Researcher: The target is a DUF3791 domain-containing protein from Lentisphaerota, possibly a single domain of it: MTQEEKKLAFISFCVEEYKTRIGAEGGKVMDFFRRNGVLDYLLENYEVLHSFGANEIIKDIECFLRNRNKSL

The starting design is a 75-residue minibinder: MSEEEYEKLFKKFEDAAREKIKDWDIDPEERERIVDLMVYALFIAIYLFGPSPEELDYETYDKALKIAKKILDEL

A model of the two together, with the target as the first chain:
């Protein structure tokens, strides 16, 4: 897979994992991530974040949102 | 992008994803997860990498499907 494809897969995985853990609709999670800079954040930090396990990735996303006072 | 534009694009991608796998013999729950993952990949590609939604081609939908399957194999 290309680097772009790997990044797409990683970010898509993050949306699905977040959706599953909080019990929300995927379309709402995706729009929320788009609106609040989470998609951009995941892209910008791909090199570090993609090596984390799912639990650590979700904790990192939650920390990002908390520091910006954002909630779904 | 407005909420209405987002919802329209999401629906468009969802319909295309469903059409692509309409003949697959998989259970309804797995079907919905594949559709959702394809839609995420398509939207993220546009949002982060910049092709317009109208410029998405058949090859891009195939790529989204490959990504969706890879994610499900890891879940």
């Amino acid at each position: 897979m290309t680097q772009e494809e790997k990044k797409l897969a990683f970010i898509s995985f993050c949306v699905e994992e977040y959706k599953t853990r909080i019990g929300a609709e995927g379309g709402k999670v995706m729009d929320f991530f788009r609106r609040n800079g989470v998609l951009d954040y995941l892209l910008e930090n791909y090199e570090v974040l993609h090596s984390f396990g799912a639990n650590e990735i979700i904790k990192d996303i939650e920390c990002f949102l908390r520091n910006r006072n954002k909630s779904l | 992008m407005s909420e209405e534009e987002y919802e329209k694009l999401f629906k468009k991608f969802e319909d295309a994803a469903r059409e692509k796998i309409k003949d697959w013999d998989i259970d309804p729950e797995e079907r919905e997860r594949i559709v959702d993952l394809m839609v995420y990949a398509l939207f993220i590609a546009i949002y982060l990498f910049g092709p317009s939604p109208e410029e998405l081609d058949y090859e891009t939908y195939d790529k989204a499907l490959k990504i969706a399957k890879k994610i499900l194999d890891e879940l």

Where do they meet?

Modeller: The binder's second helix lies across a largely nonpolar helical surface formed by target L8, I11, S12, V15, M30, L39 and L43, bordered by charged E16, K19, R34 and D40. Its first helix reaches target G27 and D31, and its third covers target A9 and F13. All structures and binding changes here are computed predictions, not laboratory measurements.

Researcher: True or false: F10→W in the binder strengthens binding.

Modeller: True, predicted binding improves. In the first helix, phenylalanine meets only target G27, while tryptophan also reaches G26 and M30. Glycines leave the backbone exposed, which probably suits a broader ring. This variant becomes the working design.

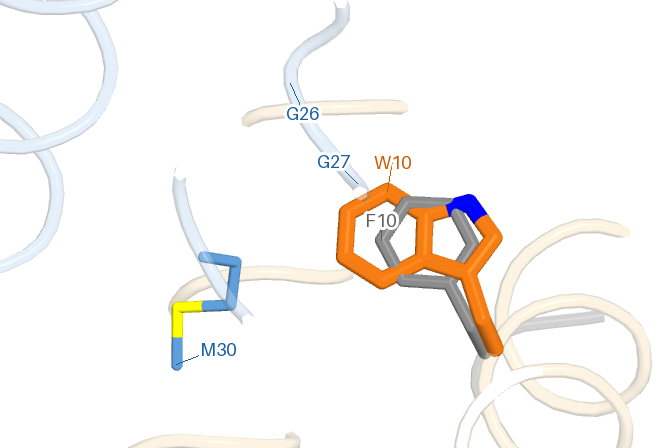
F10→W beside target G26, G27 and M30, with the old side chain gray, the new one orange and target residues blue. Each close-up shows one of several predicted models, with close polar atoms joined by dashes; the text follows the consensus of the predictions, so the two can differ.

Researcher: Is R33→I + D36→S + F49→L a stronger binder than the working design, or a weaker one?

Modeller: Neither; it is predicted to bind equivalently. The second helix gives up salt bridges to target E16 and K19. Binder F49 rests against target E4, L8 and L43, whereas leucine only grazes E4. These contacts seem dispensable, though the substitutions could offset one another. The working design stays.

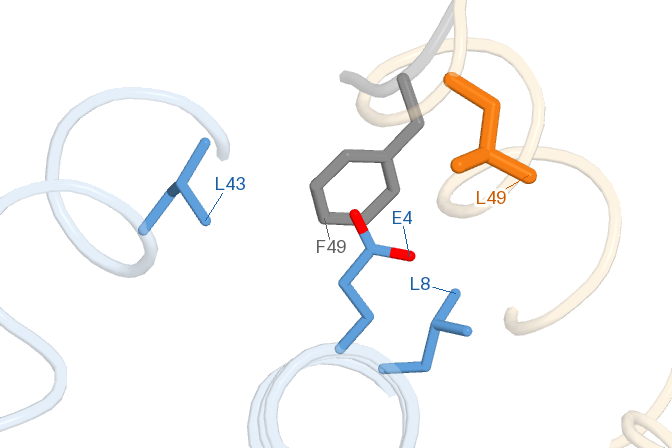
F49→L with target E4, L8 and L43.

Researcher: Does binding get worse or better with D36→N + L37→M?

Modeller: Much worse, the prediction says. Neutral asparagine loses the salt bridge to target K19, while methionine keeps leucine's contact with target E16 and adds S12. The previous variant tolerates losing that bridge, so suspicion falls on methionine, although its contacts do not explain the drop.

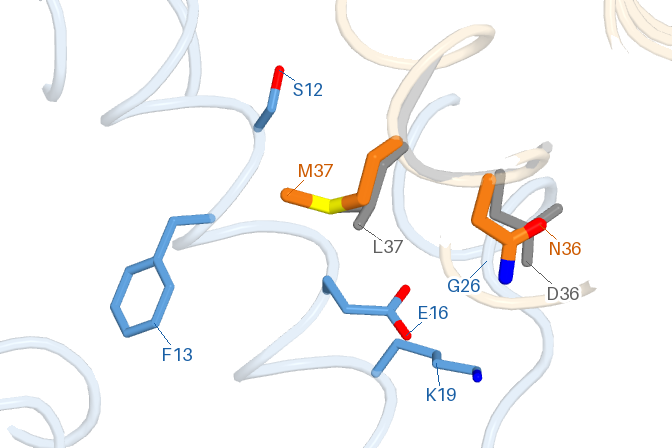
D36→N + L37→M near target S12, E16 and K19.

Researcher: True or false: L37→R strengthens binding.

Modeller: False; predicted binding is far weaker. Arginine might seem a partner for acidic target E16, but it hardly reaches that residue, and binder R33 loses its own bridge to E16. Leucine's fit against the glutamate probably matters more than an opposite charge.

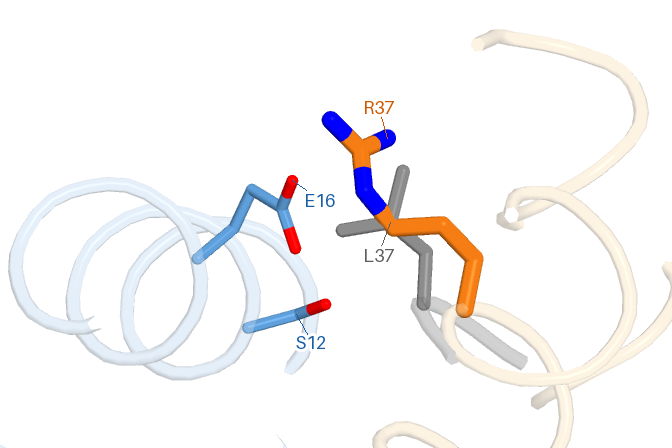
L37→R beside target S12 and E16.

Researcher: Which describes I44→V + K70→M, stronger or weaker?

Modeller: Neither, as modelled, so it is not kept. In the middle of the interface, the smaller valine retains target L8 and I11 but loses S12 and M30. A backbone hydrogen bond between binder A41 and target S12 appears and may compensate. In the third helix, methionine touches target M1 as lysine does.

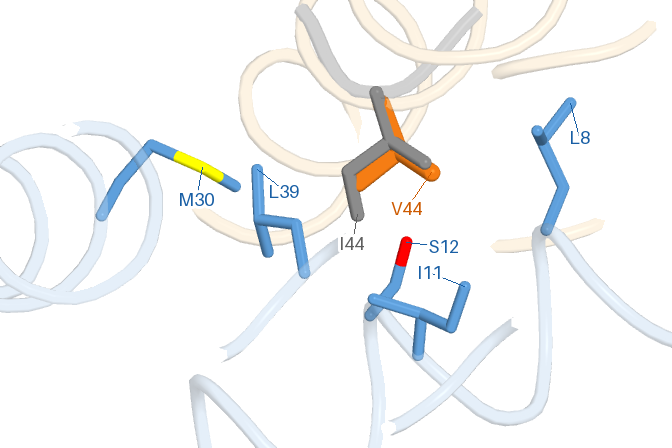
I44→V among target L8, I11, S12, M30 and L39.

Researcher: Is binding worse or better with D36→L + L37→M + L48→E?

Modeller: Far worse, by prediction. No reliable binding arrangement emerges, so the new contacts are unknown. The variant removes the charge paired with target K19, replaces binder L37, and puts an acid where leucine lies against target D40 and L43. Repulsion from D40 is plausible, but no single cause is isolated.

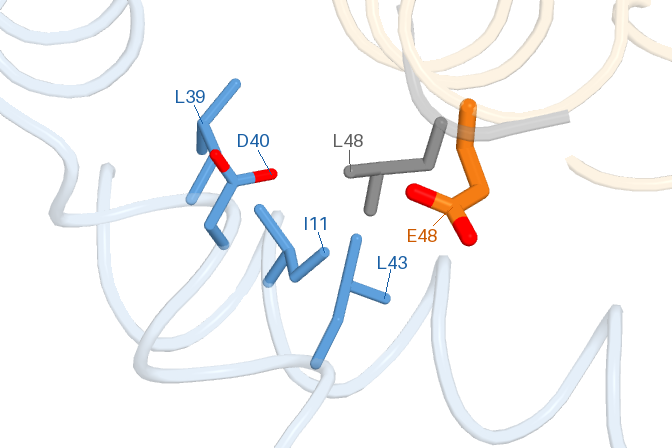
L48→E with target I11, L39, D40 and L43.

Researcher: True or false: F43→L + Y47→I + K70→Y strengthens binding.

Modeller: True, computed binding improves. Leucine keeps the contact with target M30. Isoleucine stays against target R34 and L39 but gives up tyrosine's hydrogen bond to D40. The new Y70 extends from target M1 to A9. Elsewhere, binder M1 gains a backbone hydrogen bond and binder E3 a salt bridge, both with target R34. The credit belongs to the set, and all three join the working design.

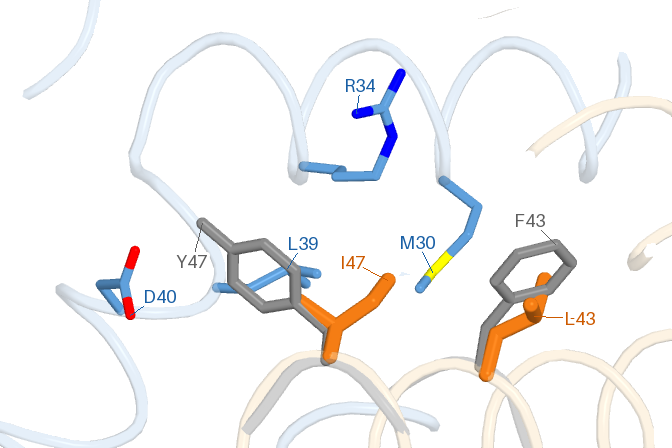
F43→L + Y47→I beside target M30, R34, L39 and D40.

Researcher: Is M1→A + E3→W a stronger binder or a weaker one?

Modeller: A far weaker one in the prediction, with no dependable placement on the target. In the working design, binder M1 bonds to target R34, and E3 pairs with R34 and R35 despite nearby D31. Swapping that acid for a bulky neutral ring may be the problem, though alanine could contribute.

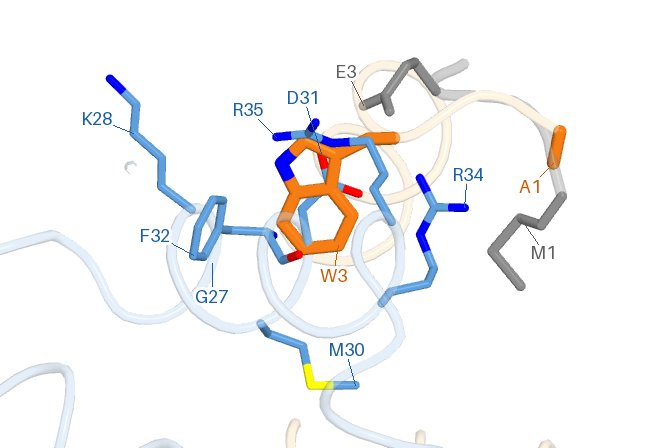
M1→A + E3→W laid onto the earlier design's pose, near target D31, R34 and R35.

Researcher: Does binding get worse or better with R33→N + D36→S + L48→W?

Modeller: It is expected to get much worse. The shorter polar residues lose the bridges to target E16 and K19. Tryptophan keeps target D40 and L43 but loses L39, and binder E3 parts from target R34 and R35. Since an earlier variant tolerates losing the E16 and K19 bridges, bulk at position 48 is a reasonable but unproven suspect.

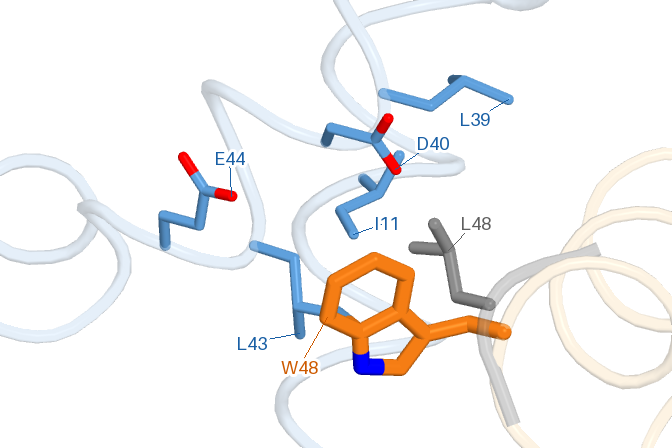
L48→W among target L39, D40 and L43.

Researcher: True or false: A45→P + I71→H strengthens binding.

Modeller: False; modelled binding weakens. Proline still touches target L8, but it tends to distort helices, which might explain why nearby binder F49 loses target E4 and L8. Histidine keeps isoleucine's contacts with target A9 and F13 and hydrogen-bonds to the A9 backbone, while losing S12. Either substitution could be responsible.

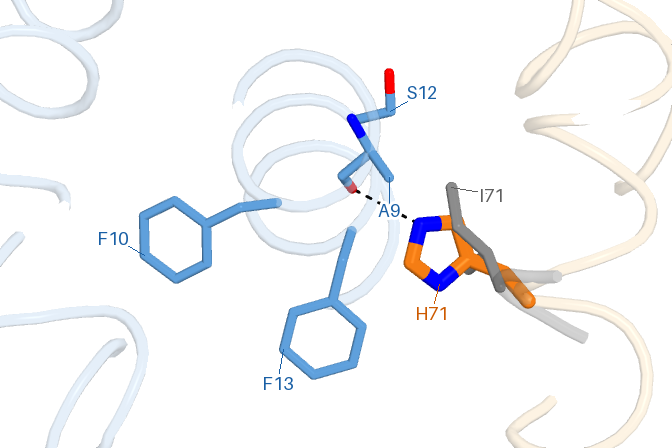
I71→H beside target A9, S12 and F13.

Researcher: Which describes I67→L + I71→T, stronger or weaker?

Modeller: Neither; predicted binding is equivalent. Position 67 shifts from target L8 and A9 to E5 and L8, while threonine keeps target S12 and F13 but loses A9. Binder K63 also loses its bridge to target E5. The third helix appears to allow some rearrangement, and the working design is unchanged.

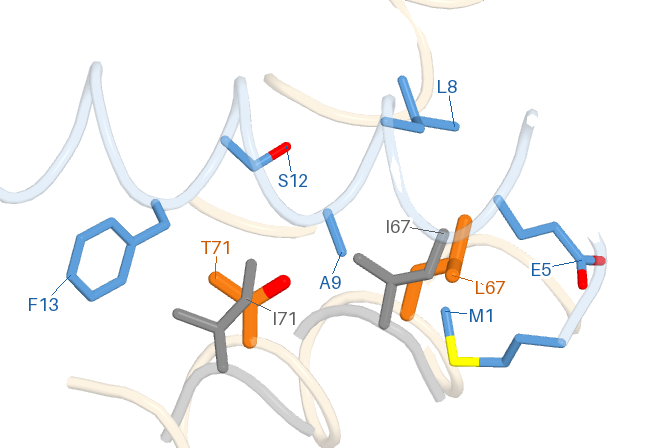
I67→L + I71→T with target E5, L8, A9, S12 and F13.

Researcher: Is binding worse or better with L37→V + I67→T?

Modeller: Worse, according to the prediction. Valine still meets target E16, and threonine keeps target A9. However, binder positions 45, 49 and 67 all lose target L8, and the K63 bridge to target E5 goes. Uncovering that nonpolar leucine could be costly, as could shortening binder L37.

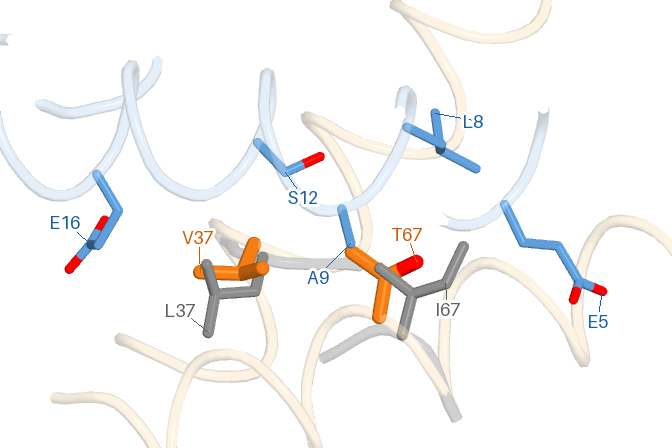
L37→V + I67→T near target L8, A9 and E16.

Researcher: True or false: Y6→D strengthens binding.

Modeller: False; computed binding falls sharply. This first-helix tyrosine lies against target M30, D31 and R34 and hydrogen-bonds to the backbone of G27 and D31. Aspartate trades all that for salt bridges to target R34 and R35, while sitting near the like charge of D31. The new pairings apparently cannot replace the ring and its hydroxyl.

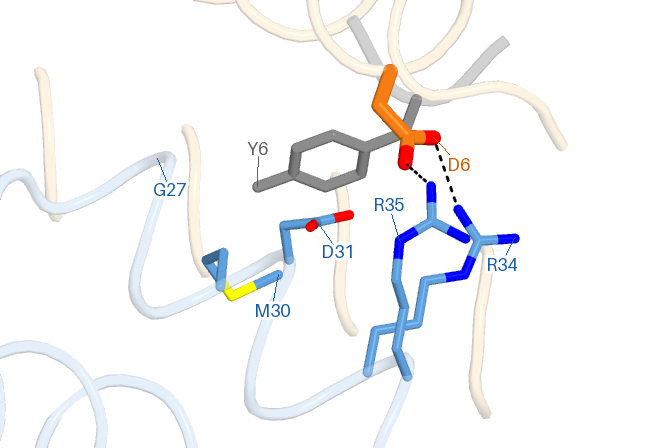
Y6→D among target G27, M30, D31, R34 and R35.

Researcher: Is A41→I + A45→L a stronger binder or a weaker one?

Modeller: A stronger one, as modelled. These positions sit a turn apart on the second helix. A41 only brushes target L8 and S12, while A45 already meets L8. Both larger side chains settle against L8, probably burying it better, although binder I67 loses that contact and I71 loses target S12. The pair enters the working design.

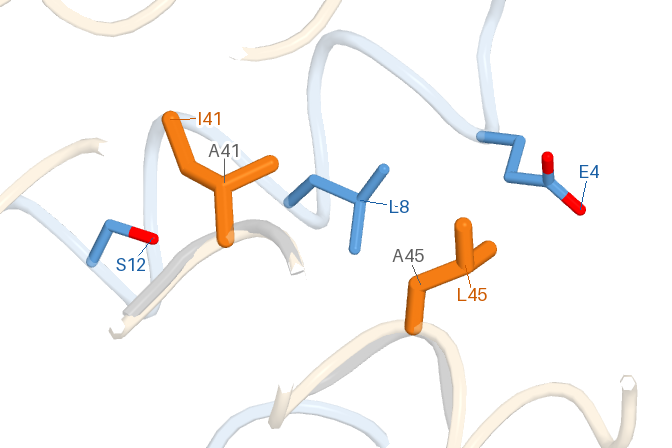
A41→I + A45→L beside target E4, L8 and S12.

Researcher: Does binding get worse or better with L43→G + Y70→N?

Modeller: Most likely neither, by prediction. Glycine scarcely reaches target M30, and asparagine loses tyrosine's hold on target M1. Binder E3 also loses its bridge to target R34. New contacts, including binder Y6 with target G27 and binder I67 with target M1, may compensate. Neither substitution is kept.

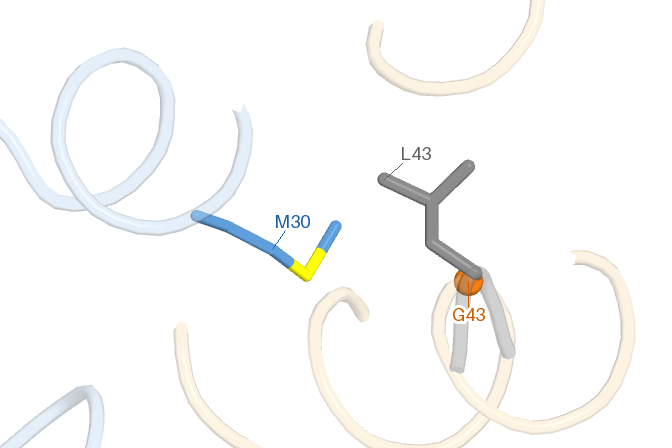
L43→G beside target M30.

Researcher: True or false: E3→I + D36→R + F49→M strengthens binding.

Modeller: False; predicted binding is much weaker, and the complex is too uncertain to assign contacts. The variant removes the acid paired with target R34, reverses the charge facing target K19, and replaces the ring against target E4 and L8. A poorer charge match is plausible, but the effects cannot be separated.

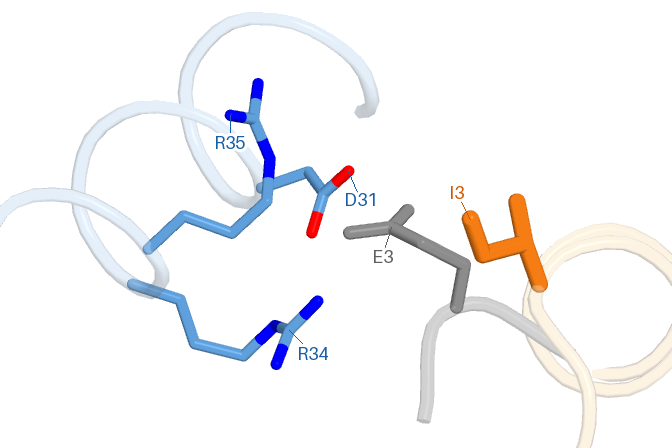
E3→I laid onto the earlier design's pose, near target D31, R34 and R35.

Researcher: Which design is best overall?

Modeller: The one carrying F10→W + A41→I + F43→L + A45→L + Y47→I + K70→Y. It is predicted to bind far better than the start, with a confidently modelled interface.

Its sequence is: MSEEEYEKLWKKFEDAAREKIKDWDIDPEERERIVDLMVYILLILIILFGPSPEELDYETYDKALKIAKYILDEL

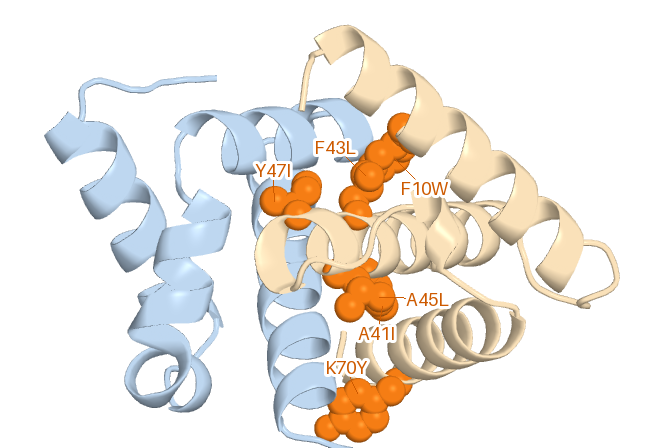
The whole final complex, with the target pale blue, the binder pale orange and side chains that differ from the start as orange spheres.

Researcher: What does this target want from a binder?

Modeller: The predictions favor aromatic residues on the first helix: tyrosine at 6 for packing and backbone hydrogen bonds, and tryptophan at 10 over target G26, G27 and M30. They also favor leucine at 37 against target E16. Every variant replacing it fares worse, though only arginine is tested alone.

Along the second helix, they favor sizeable aliphatic side chains at 41 and 45, taken together, around target L8, with nonpolar residues at 44, 47 and 48 near target L39. Binder Y40 spans the site and hydrogen-bonds to target E16, but is never varied. Positions 43 and 70 look tolerant.

The clearest things to avoid are aspartate at 6 and arginine at 37, even with opposite charges nearby. Combined variants also caution against an acid or a bulky ring at 48, proline at 45, and large nonpolar replacements for binder E3.